# Reshaping a minibinder against a mussel perlucin-like protein

The starting design is a 63-residue minibinder that rests two strands, a helix and a loop against a perlucin-like protein from Mytilus californianus.

Target sequence, possibly one domain of the protein: MFSSDALSWYLAESSCRGHGARLAEVTTKAQSDYLISMVKILKNGHEYWLGGRDDIIEGTWQWASSDRVFTYTAWGPSNPSNSGGNEDCLHLHDFGSDGIKWNDILCQRAMKFICEKQLDSDNSEIIG

Starting binder: MKKKFVIRAIKVYKDGKLVGQKEGPITDSEVDDENHPLVKFVLEMLEKYKGEPIFFEPEEVEQ

Predicted structure:
């Protein structure tokens, strides 16, 4: 599910849970490529919250719903920035010629978001 | 050069029920083409169910 509303990261996660879903957790390149393609097809901006944050274990990026430490990453240039050790959350960001990649920003920012839900089909991640 | 298919097909669900599907592979260069059948399908589903939560399920993405 791709939201039409912009919410803070926590409110976005709560909204996903209200739909029986969670903020998207991107653990493979195939998932990353699919999400970026959908974002481009939608033509409704390229800035979306994902389900990662680094405040559970200071300095360690984890997926909030699965509690998995990041292994696959798609950080944009010079990211994560980890400004001042503050609570930071993961979002897709348009880096122009470098493409749509991962960025970290204050979790209180209002942003559109992507929910994922496991269906009866294989490990397909539903988005939008 | 290599074909870079990003999506082979999409199924669309509302309230856990299949409400639409479209086959036809799309490459990373075609996602910007509003006339591509898959792009049109996605945009049509979003307009049809505007304001309602719907979920897209992709079929296998080629490496």
């Amino acid at each position: 599910m791709f939201s039409s509303d912009a919410l803070s990261w926590y409110l976005a996660e709560s909204s996903c849970r209200g739909h029986g879903a969670r903020l998207a957790e991107v653990t493979t390149k195939a998932q990353s490529d699919y999400l970026i393609s959908m974002v481009k097809i939608l033509k409704n901006g390229h800035e979306y919250w994902l389900g990662g944050r680094d405040d559970i274990i200071e300095g360690t990026w984890q997926w909030a719903s699965s509690d998995r430490v990041f292994t696959y990453t798609a950080w944009g240039p010079s990211n994560p920035s980890n400004s001042g050790g503050n609570e930071d959350c993961l979002h897709l960001h348009d880096f122009g010629s470098d493409g749509i990649k991962w960025n970290d920003i204050l979790c209180q920012r209002a942003m559109k978001f992507i929910c994922e839900k496991q269906l009866d089909s294989d490990n397909s991640e539903i988005i939008g | 050069m290599k074909k870079k298919f990003v999506i082979r097909a999409i199924k669309v669900y509302k309230d856990g029920k299949l409400v639409g599907q479209k086959e036809g592979p799309i490459t990373d260069s075609e996602v910007d083409d509003e006339n591509h059948p898959l792009v049109k399908f996605v945009l049509e589903m979003l307009e049809k169910y505007k304001g309602e939560p719907i979920f897209f399920e992709p079929e296998e993405v080629e490496q």

Most of the contact is with one target helix. Binder Ile7, Phe56 and Pro58 gather around its Tyr34 and Met38, while binder Val31, Val39, Val42 and Leu46 cover Ile41 and Leu42 at its far end. Off to the side, binder Phe55 lies near the target's N-terminus, against Met1 and His19.

All structures and outcomes here are computed, with each effect read from a comparison of predicted interfaces rather than from an experiment. Each step modifies the parent, the best design so far, and all substitutions are in the binder.

## Val39Glu + Val42Ala + Pro58Ala

This variant scores level with the parent and is not kept. Glu39 forms a salt bridge with target Lys43, and Ala58 reaches target Met38 as well as Tyr34. The smaller Ala42 trades target Met38 and Ile41 for Leu42, so gains and losses may cancel.

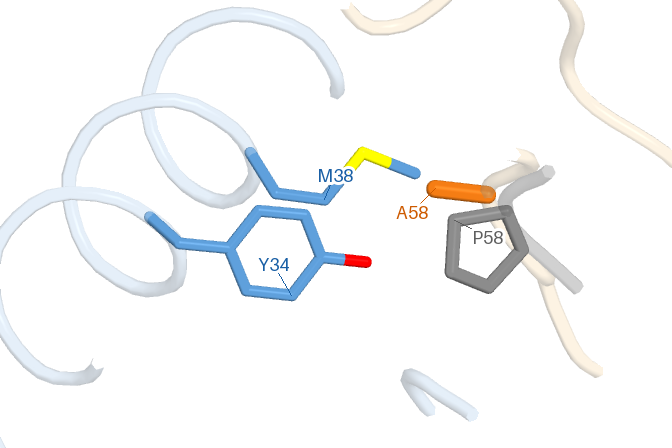
Pro58Ala beside target Tyr34 and Met38, with the old side chain gray, the new one orange and target residues blue. Each close-up shows one of several predicted models, with close polar atoms joined by dashes; the text follows the consensus of the predictions, so the two can differ.

## Glu34Ala + Pro58Tyr

The pair is less likely to bind than the parent, by the model. Ala34 gives up the glutamate's contact with target Lys43. Tyr58 hydrogen bonds to the backbone of target Met38 and reaches Leu42, but leaves Tyr34, whose flat ring may be better served by a compact proline.

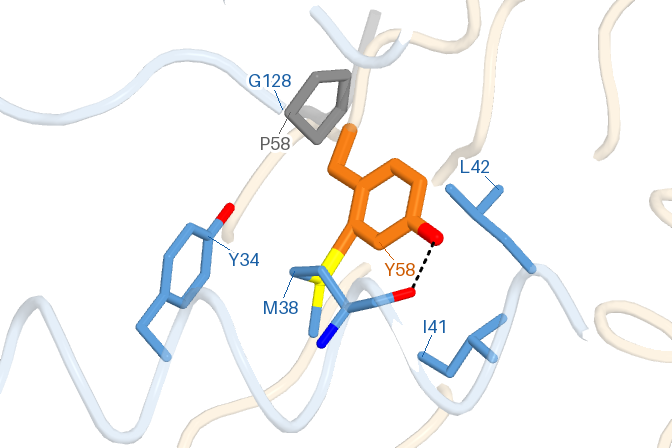
Pro58Tyr among target Tyr34, Met38, Ile41 and Leu42.

## Asp32Glu + Val61Ile

These conservative substitutions leave the score essentially unchanged, and the parent stays. Glu32 makes a hydrogen bond involving backbone with target Lys43, and Ile61 settles against target Tyr34, both from positions that were only marginal before. Binder Ile7 meanwhile loses target Met38.

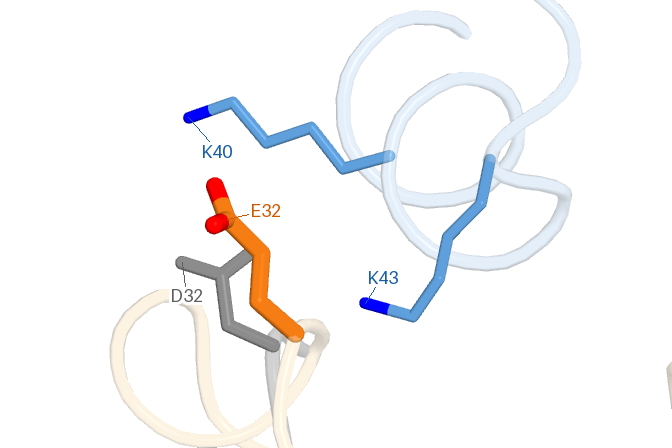
Asp32Glu near target Lys40 and Lys43.

## Asp32Glu + Leu43Gln

This combination scores above the parent and replaces it. Glu32, one methylene longer than aspartate, now forms a salt bridge with target Lys40. Where leucine only grazed the target, Gln43 hydrogen bonds to the backbone of Ile41 and Leu42, plausibly satisfying carbonyls exposed at the helix end. Glu32 brought no net gain in the previous step, which points toward Gln43 or the pairing, though neither is tested alone.

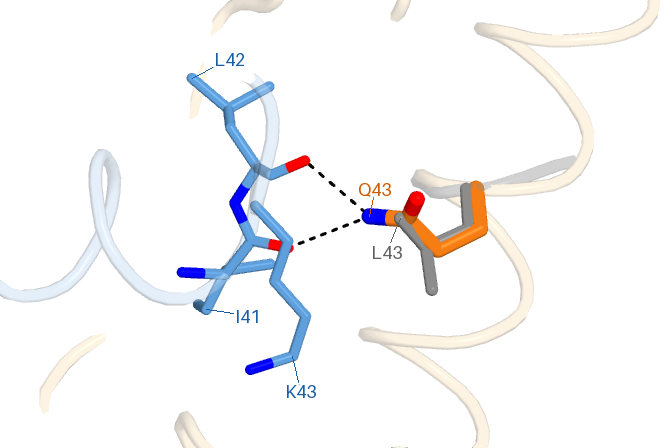
Leu43Gln next to target Ile41, Leu42 and Lys43.

## Ile26Met + Val39Asn

The variant falls far below the parent. Met26 still meets target Ile41, but Asn39 largely withdraws from target Lys43. Binder Ile10 and Phe56 also lose target Met38, and binder Val42 loses Ile41, suggesting that the whole hydrophobic center has loosened.

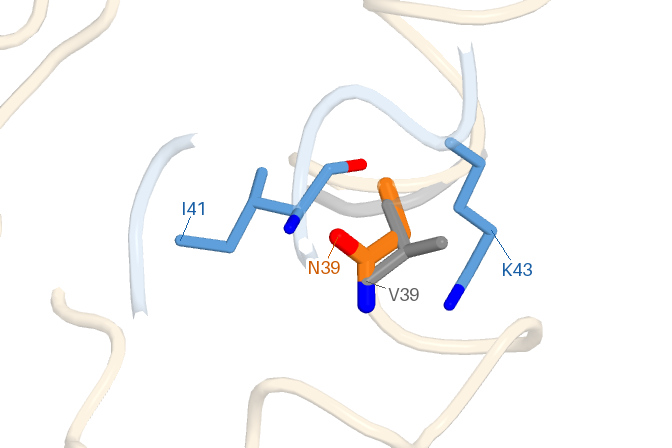
Val39Asn opposite target Ile41 and Lys43.

## Val42Leu + Phe55Leu

By the model, this pair is less likely to bind. Leu42 has the same partners as the valine it replaces, but Leu55 keeps only target Ser3 and His19, giving up Met1 and Phe113. Binder Ile10 and Phe56 come away from target Met38, and either substitution could be responsible.

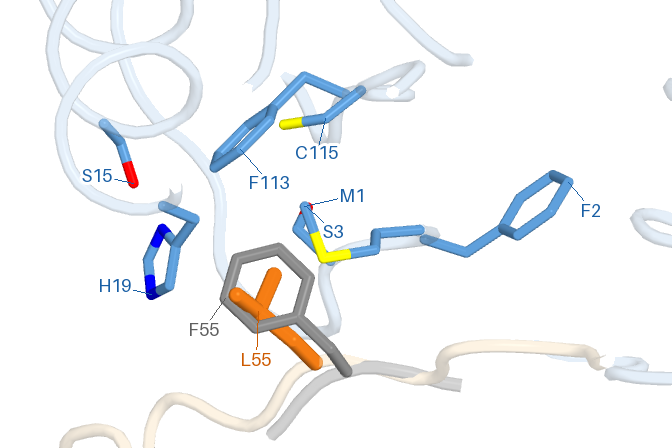
Phe55Leu with target Met1, Ser3, His19 and Phe113.

## Val31Trp + Ile54Leu

Together these score far below the parent. Leu54 preserves the backbone pairing with target Ser4. Trp31 keeps target Lys40 and Ile41 and adds a hydrogen bond with Lys43, but loses Ser37. Contacts to target Met38 and Ile41 disappear elsewhere, as might happen if the indole props the surfaces apart.

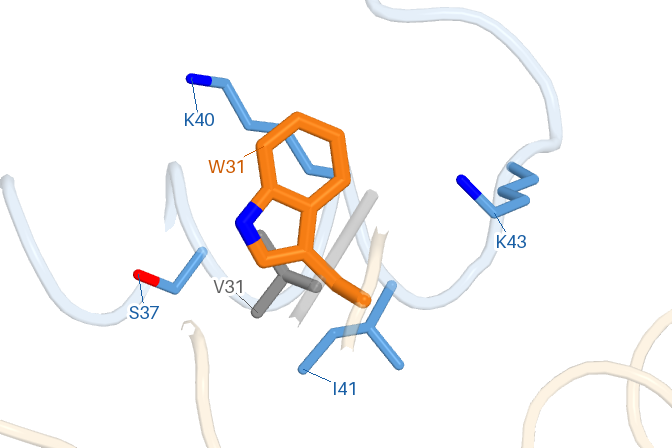
Val31Trp against target Ser37, Lys40, Ile41 and Lys43.

## Asp28Glu + Phe55Arg

The score holds about steady, and neither substitution is retained. Position 28 remains at the fringe of target Ser37. Arg55 keeps target Met1 and Ser3, exchanging His19 and Phe113 for a salt bridge with Asp5 and a hydrogen bond to Ser15. Polar contacts can apparently stand in for aromatic ones here.

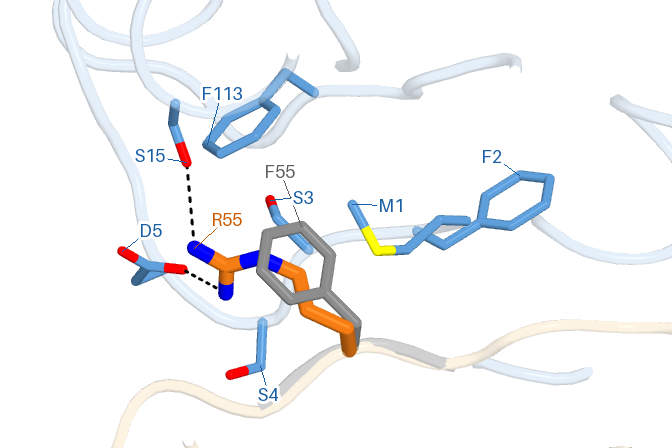
Phe55Arg with target Met1, Ser3, Asp5 and Ser15.

## Lys2Pro + Phe55Arg + Glu60Val

This trio is more likely to bind, by the model, and becomes the parent. Arg55 again pairs with target Asp5, while position 2 stays off the interface. Val60 offers target Tyr34 a nonpolar neighbor in place of a carboxylate, and binder Phe5 gains target Ala30 and Tyr34. Since Arg55 appeared in a neutral variant before, the tighter cluster around Tyr34 is a plausible source of the gain.

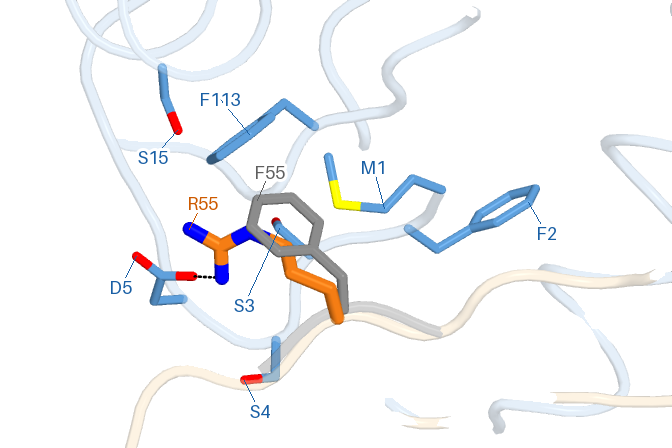
Phe55Arg near target Met1, Ser3 and Asp5.

## Ile10Pro + Glu32Leu

The result scores far below the parent, and the model cannot place the binder reliably. In the parent, Ile10 touches target Met38 and Glu32 pairs with target Lys40. Proline could disrupt the first strand by removing a backbone NH, and leucine cannot form the salt bridge, but there are no dependable new contacts to check.

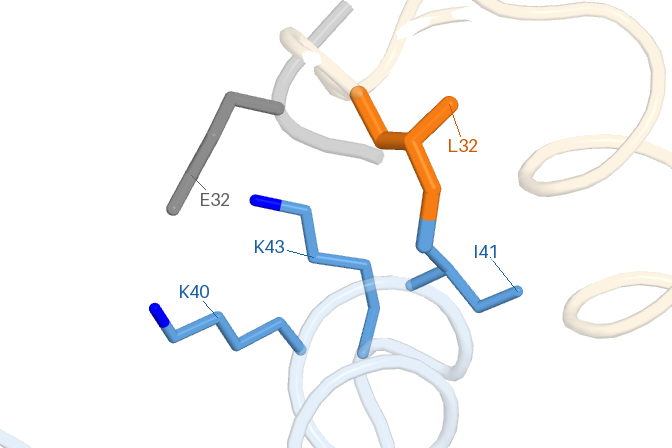
Glu32Leu near target Lys40, Ile41 and Lys43.

## Ile7Gln + Val60Ile

Here the model finds binding much less likely. Ile60 stays on target Tyr34, but Gln7 retains only Met38 from the isoleucine's patch of target Tyr34, Ser37 and Met38. Binder Phe5, Val31 and Val42 also shed contacts. A polar amide probably suits this largely nonpolar spot poorly.

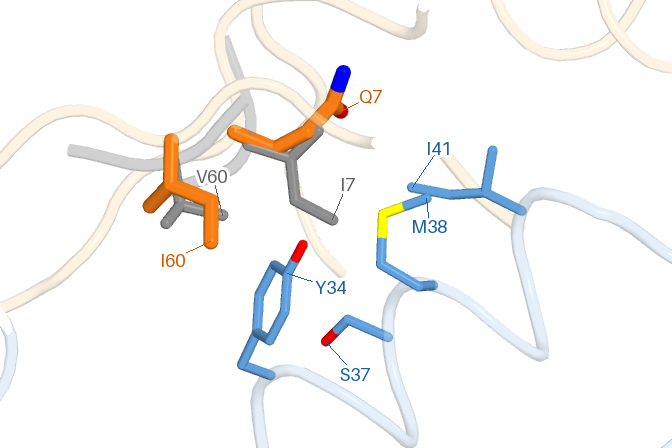
Ile7Gln and Val60Ile around target Tyr34, Ser37 and Met38.

## Met1Asn + Glu62Tyr

This pair scores above the parent and is carried forward. Position 1 has no lasting target contact in either form. Glu62 had none either, but Tyr62 lays its ring against target Ala30, Gln31 and Tyr34, and this added surface is the likeliest explanation. Binder Phe5 shifts from target Ala30 toward Asp33 and Ser37, while binder Ile7 keeps only Tyr34.

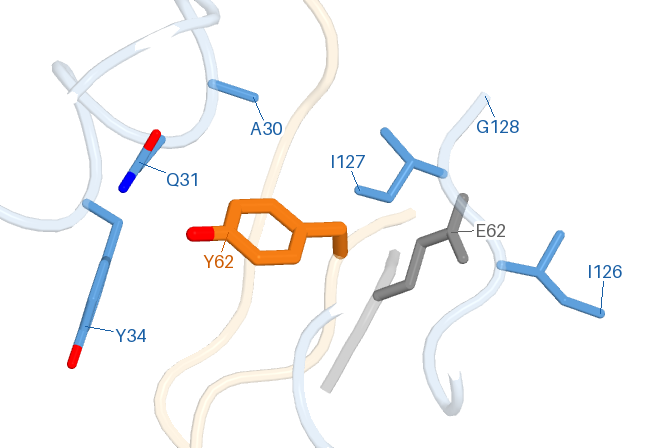
Glu62Tyr beside target Ala30, Gln31 and Tyr34.

## Ile54Val + Tyr62Phe

The variant ties with the parent, which stays in place. Val54 maintains the backbone hydrogen bonds to target Ser4. Phe62 keeps the tyrosine's partners and adds target Ile127, so the ring seems to matter more than the hydroxyl.

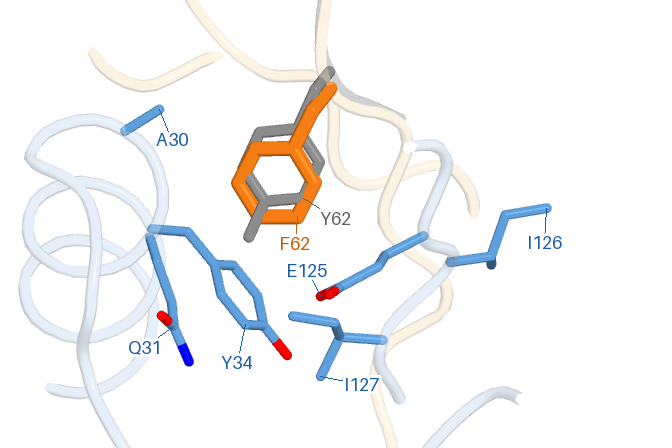
Tyr62Phe with target Ala30, Gln31, Tyr34 and Ile127.

## Ile7Ser + Glu34Ala

These substitutions drop the design far below the parent. Ser7 loses target Tyr34 and only brushes Met38, while Ala34 forfeits an already faint contact with target Lys43. Binder Tyr62 also slips off target Ala30 and Gln31. Ile7 may brace the Tyr34 cluster, although Ala34 has now appeared in two poorer variants as well.

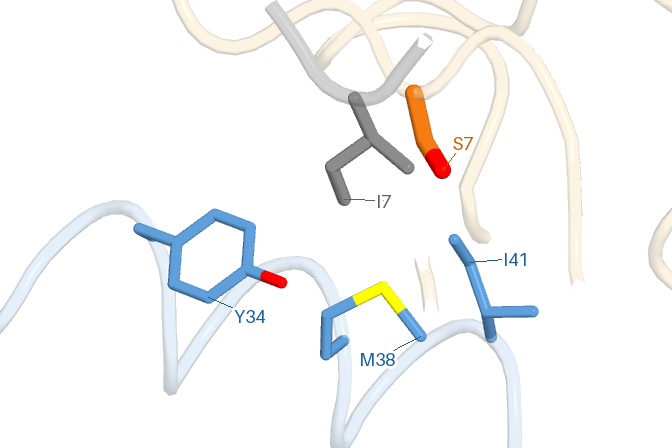
Ile7Ser facing target Tyr34, Met38 and Ile41.

## Val39Ile + Arg55Asn

The model rates this about as likely to bind as the parent, so it is set aside. Asn55 loses target Ser3 and the Asp5 salt bridge, keeping only Met1, while Ile39 makes firmer contact with target Ile41. Either the salt bridge contributes little or the added packing compensates.

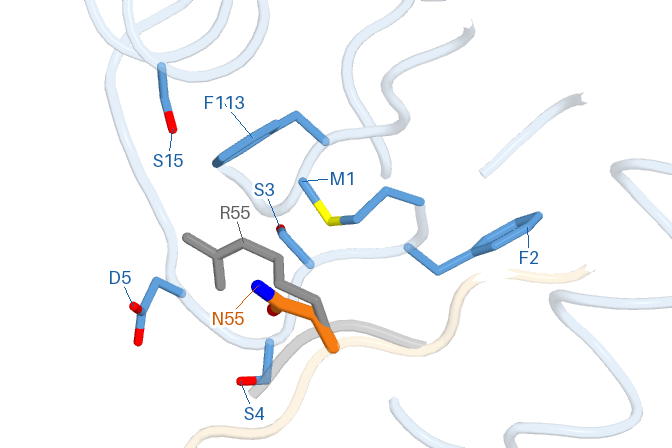
Arg55Asn near target Met1, Ser3 and Asp5.

## Val42Trp + Leu46His + Val60Tyr

This set scores far below the parent, with no trustworthy binding arrangement predicted. In the parent, Val42 sits against target Ile41 and Leu42, Leu46 against Asn44, and Val60 against Tyr34. Putting rings at all three positions may overcrowd the interface or the binder's own core.

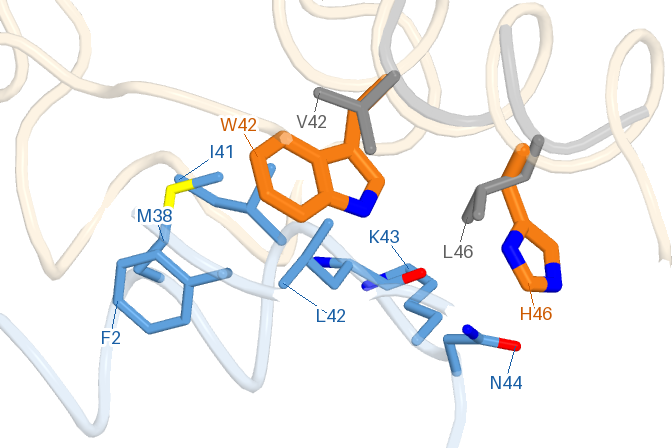
Val42Trp and Leu46His overlaid on the parent's pose, by target Ile41, Leu42 and Asn44.

## Val31Leu + Arg55Ile

The pair is much less likely to bind, by the model. Leu31 holds target Ile41 but loses Ser37 and Lys40, and binder Ile26 and Val42 both come off Ile41. Ile55 touches target Met1 and His19, with no Asp5 salt bridge. Because Asn55 was tolerated without that bridge, suspicion falls more on enlarging position 31.

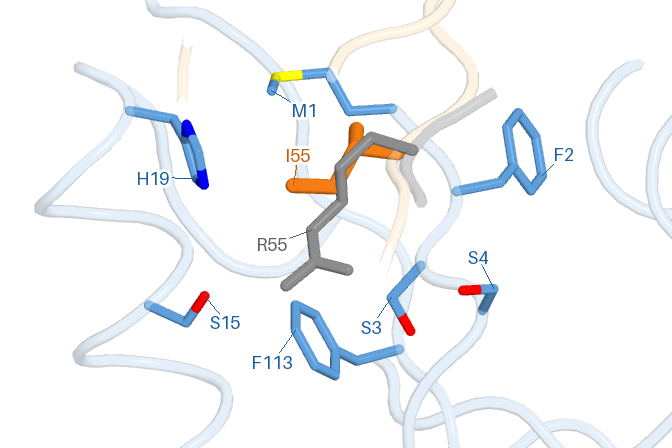
Arg55Ile with target Met1, Ser3 and His19.

## Ile54Asn + Val60Arg + Tyr62Ile

This variant scores far below the parent, and the binder shifts on the target. Asn54 still pairs with target Ser4, and Arg60 lies along target Gln31 and Tyr34. Ile62, however, keeps none of the tyrosine's contacts, and binder Phe5 leaves target Asp33, Tyr34 and Ser37. Losing both rings from this patch could explain the drop.

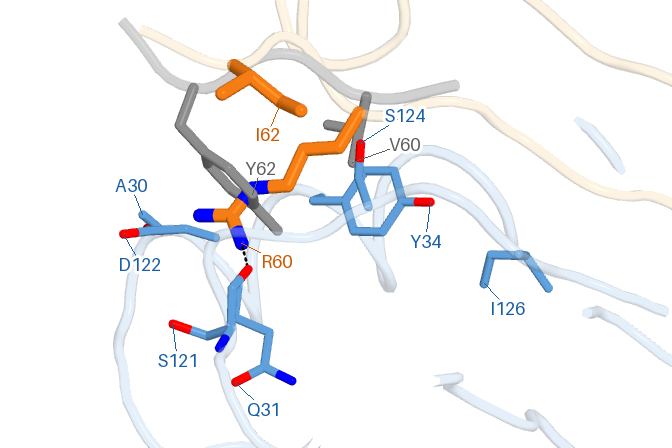
Val60Arg and Tyr62Ile near target Ala30, Gln31 and Tyr34.

## Lys3Ser + Glu57Tyr

The design scores above the parent, and both substitutions are kept. Tyr57 rests against target Met1, which the glutamate hardly reached, and an aromatic ring is a natural partner for methionine. Ser3 gives up a glancing contact with target Ala30, and binder Leu46 gains target Leu42. The new packing probably helps, though the two substitutions cannot be separated.

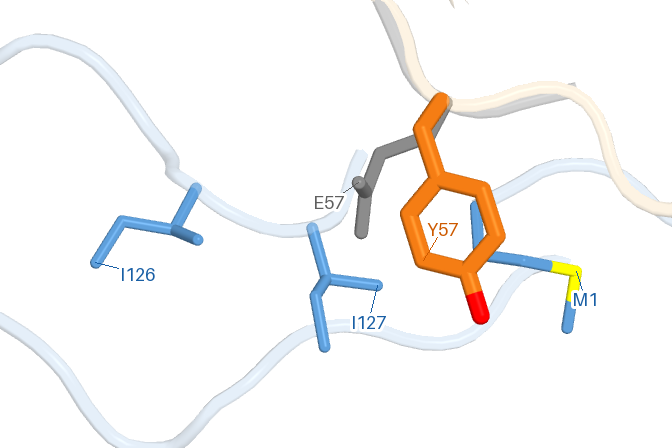
Glu57Tyr with target Met1, Ile126 and Ile127.

## The resulting design

The best design carries Met1Asn + Lys2Pro + Lys3Ser + Asp32Glu + Leu43Gln + Phe55Arg + Glu57Tyr + Glu60Val + Glu62Tyr. It scores far above the start, with a confidently predicted interface.

Final binder: NPSKFVIRAIKVYKDGKLVGQKEGPITDSEVEDENHPLVKFVQEMLEKYKGEPIRFYPEVVYQ

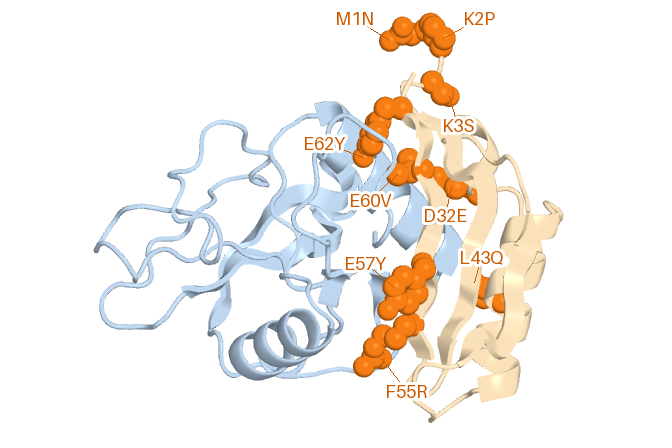
The final complex, with the target pale blue, the binder pale orange and side chains that differ from the start as orange spheres.

## What this target wants

The predictions favor close, mostly nonpolar coverage of the target helix from Ala30 to Leu42. Target Tyr34 is the hub, surrounded by binder Phe5, Ile7, Pro58, Val60 and an aromatic ring at 62, either tyrosine or phenylalanine. Farther along, binder Ile10 covers target Met38, while Ile26, Val31, Val39, Val42 and Leu46 cover Ile41 and Leu42.

At the rim, the favored designs use polar groups with specific partners: binder Glu32 for target Lys40, and binder Gln43 for the backbone at the helix end. The binder's third strand pairs through its backbone with target Phe2 and Ser4, and presents Tyr57 to Met1. Position 55 is more permissive, since arginine reaches target Asp5 but phenylalanine and asparagine appear in comparable designs.

Every step changes several residues, so the cautions are inferences. The predictions argue against polar residues at binder position 7, larger side chains at 31 and 42, leucine or isoleucine at 55, proline at 10, and removing the ring at 62. Above all, they favor adding contacts at the edges while preserving the close fit around target Tyr34, Met38 and Ile41.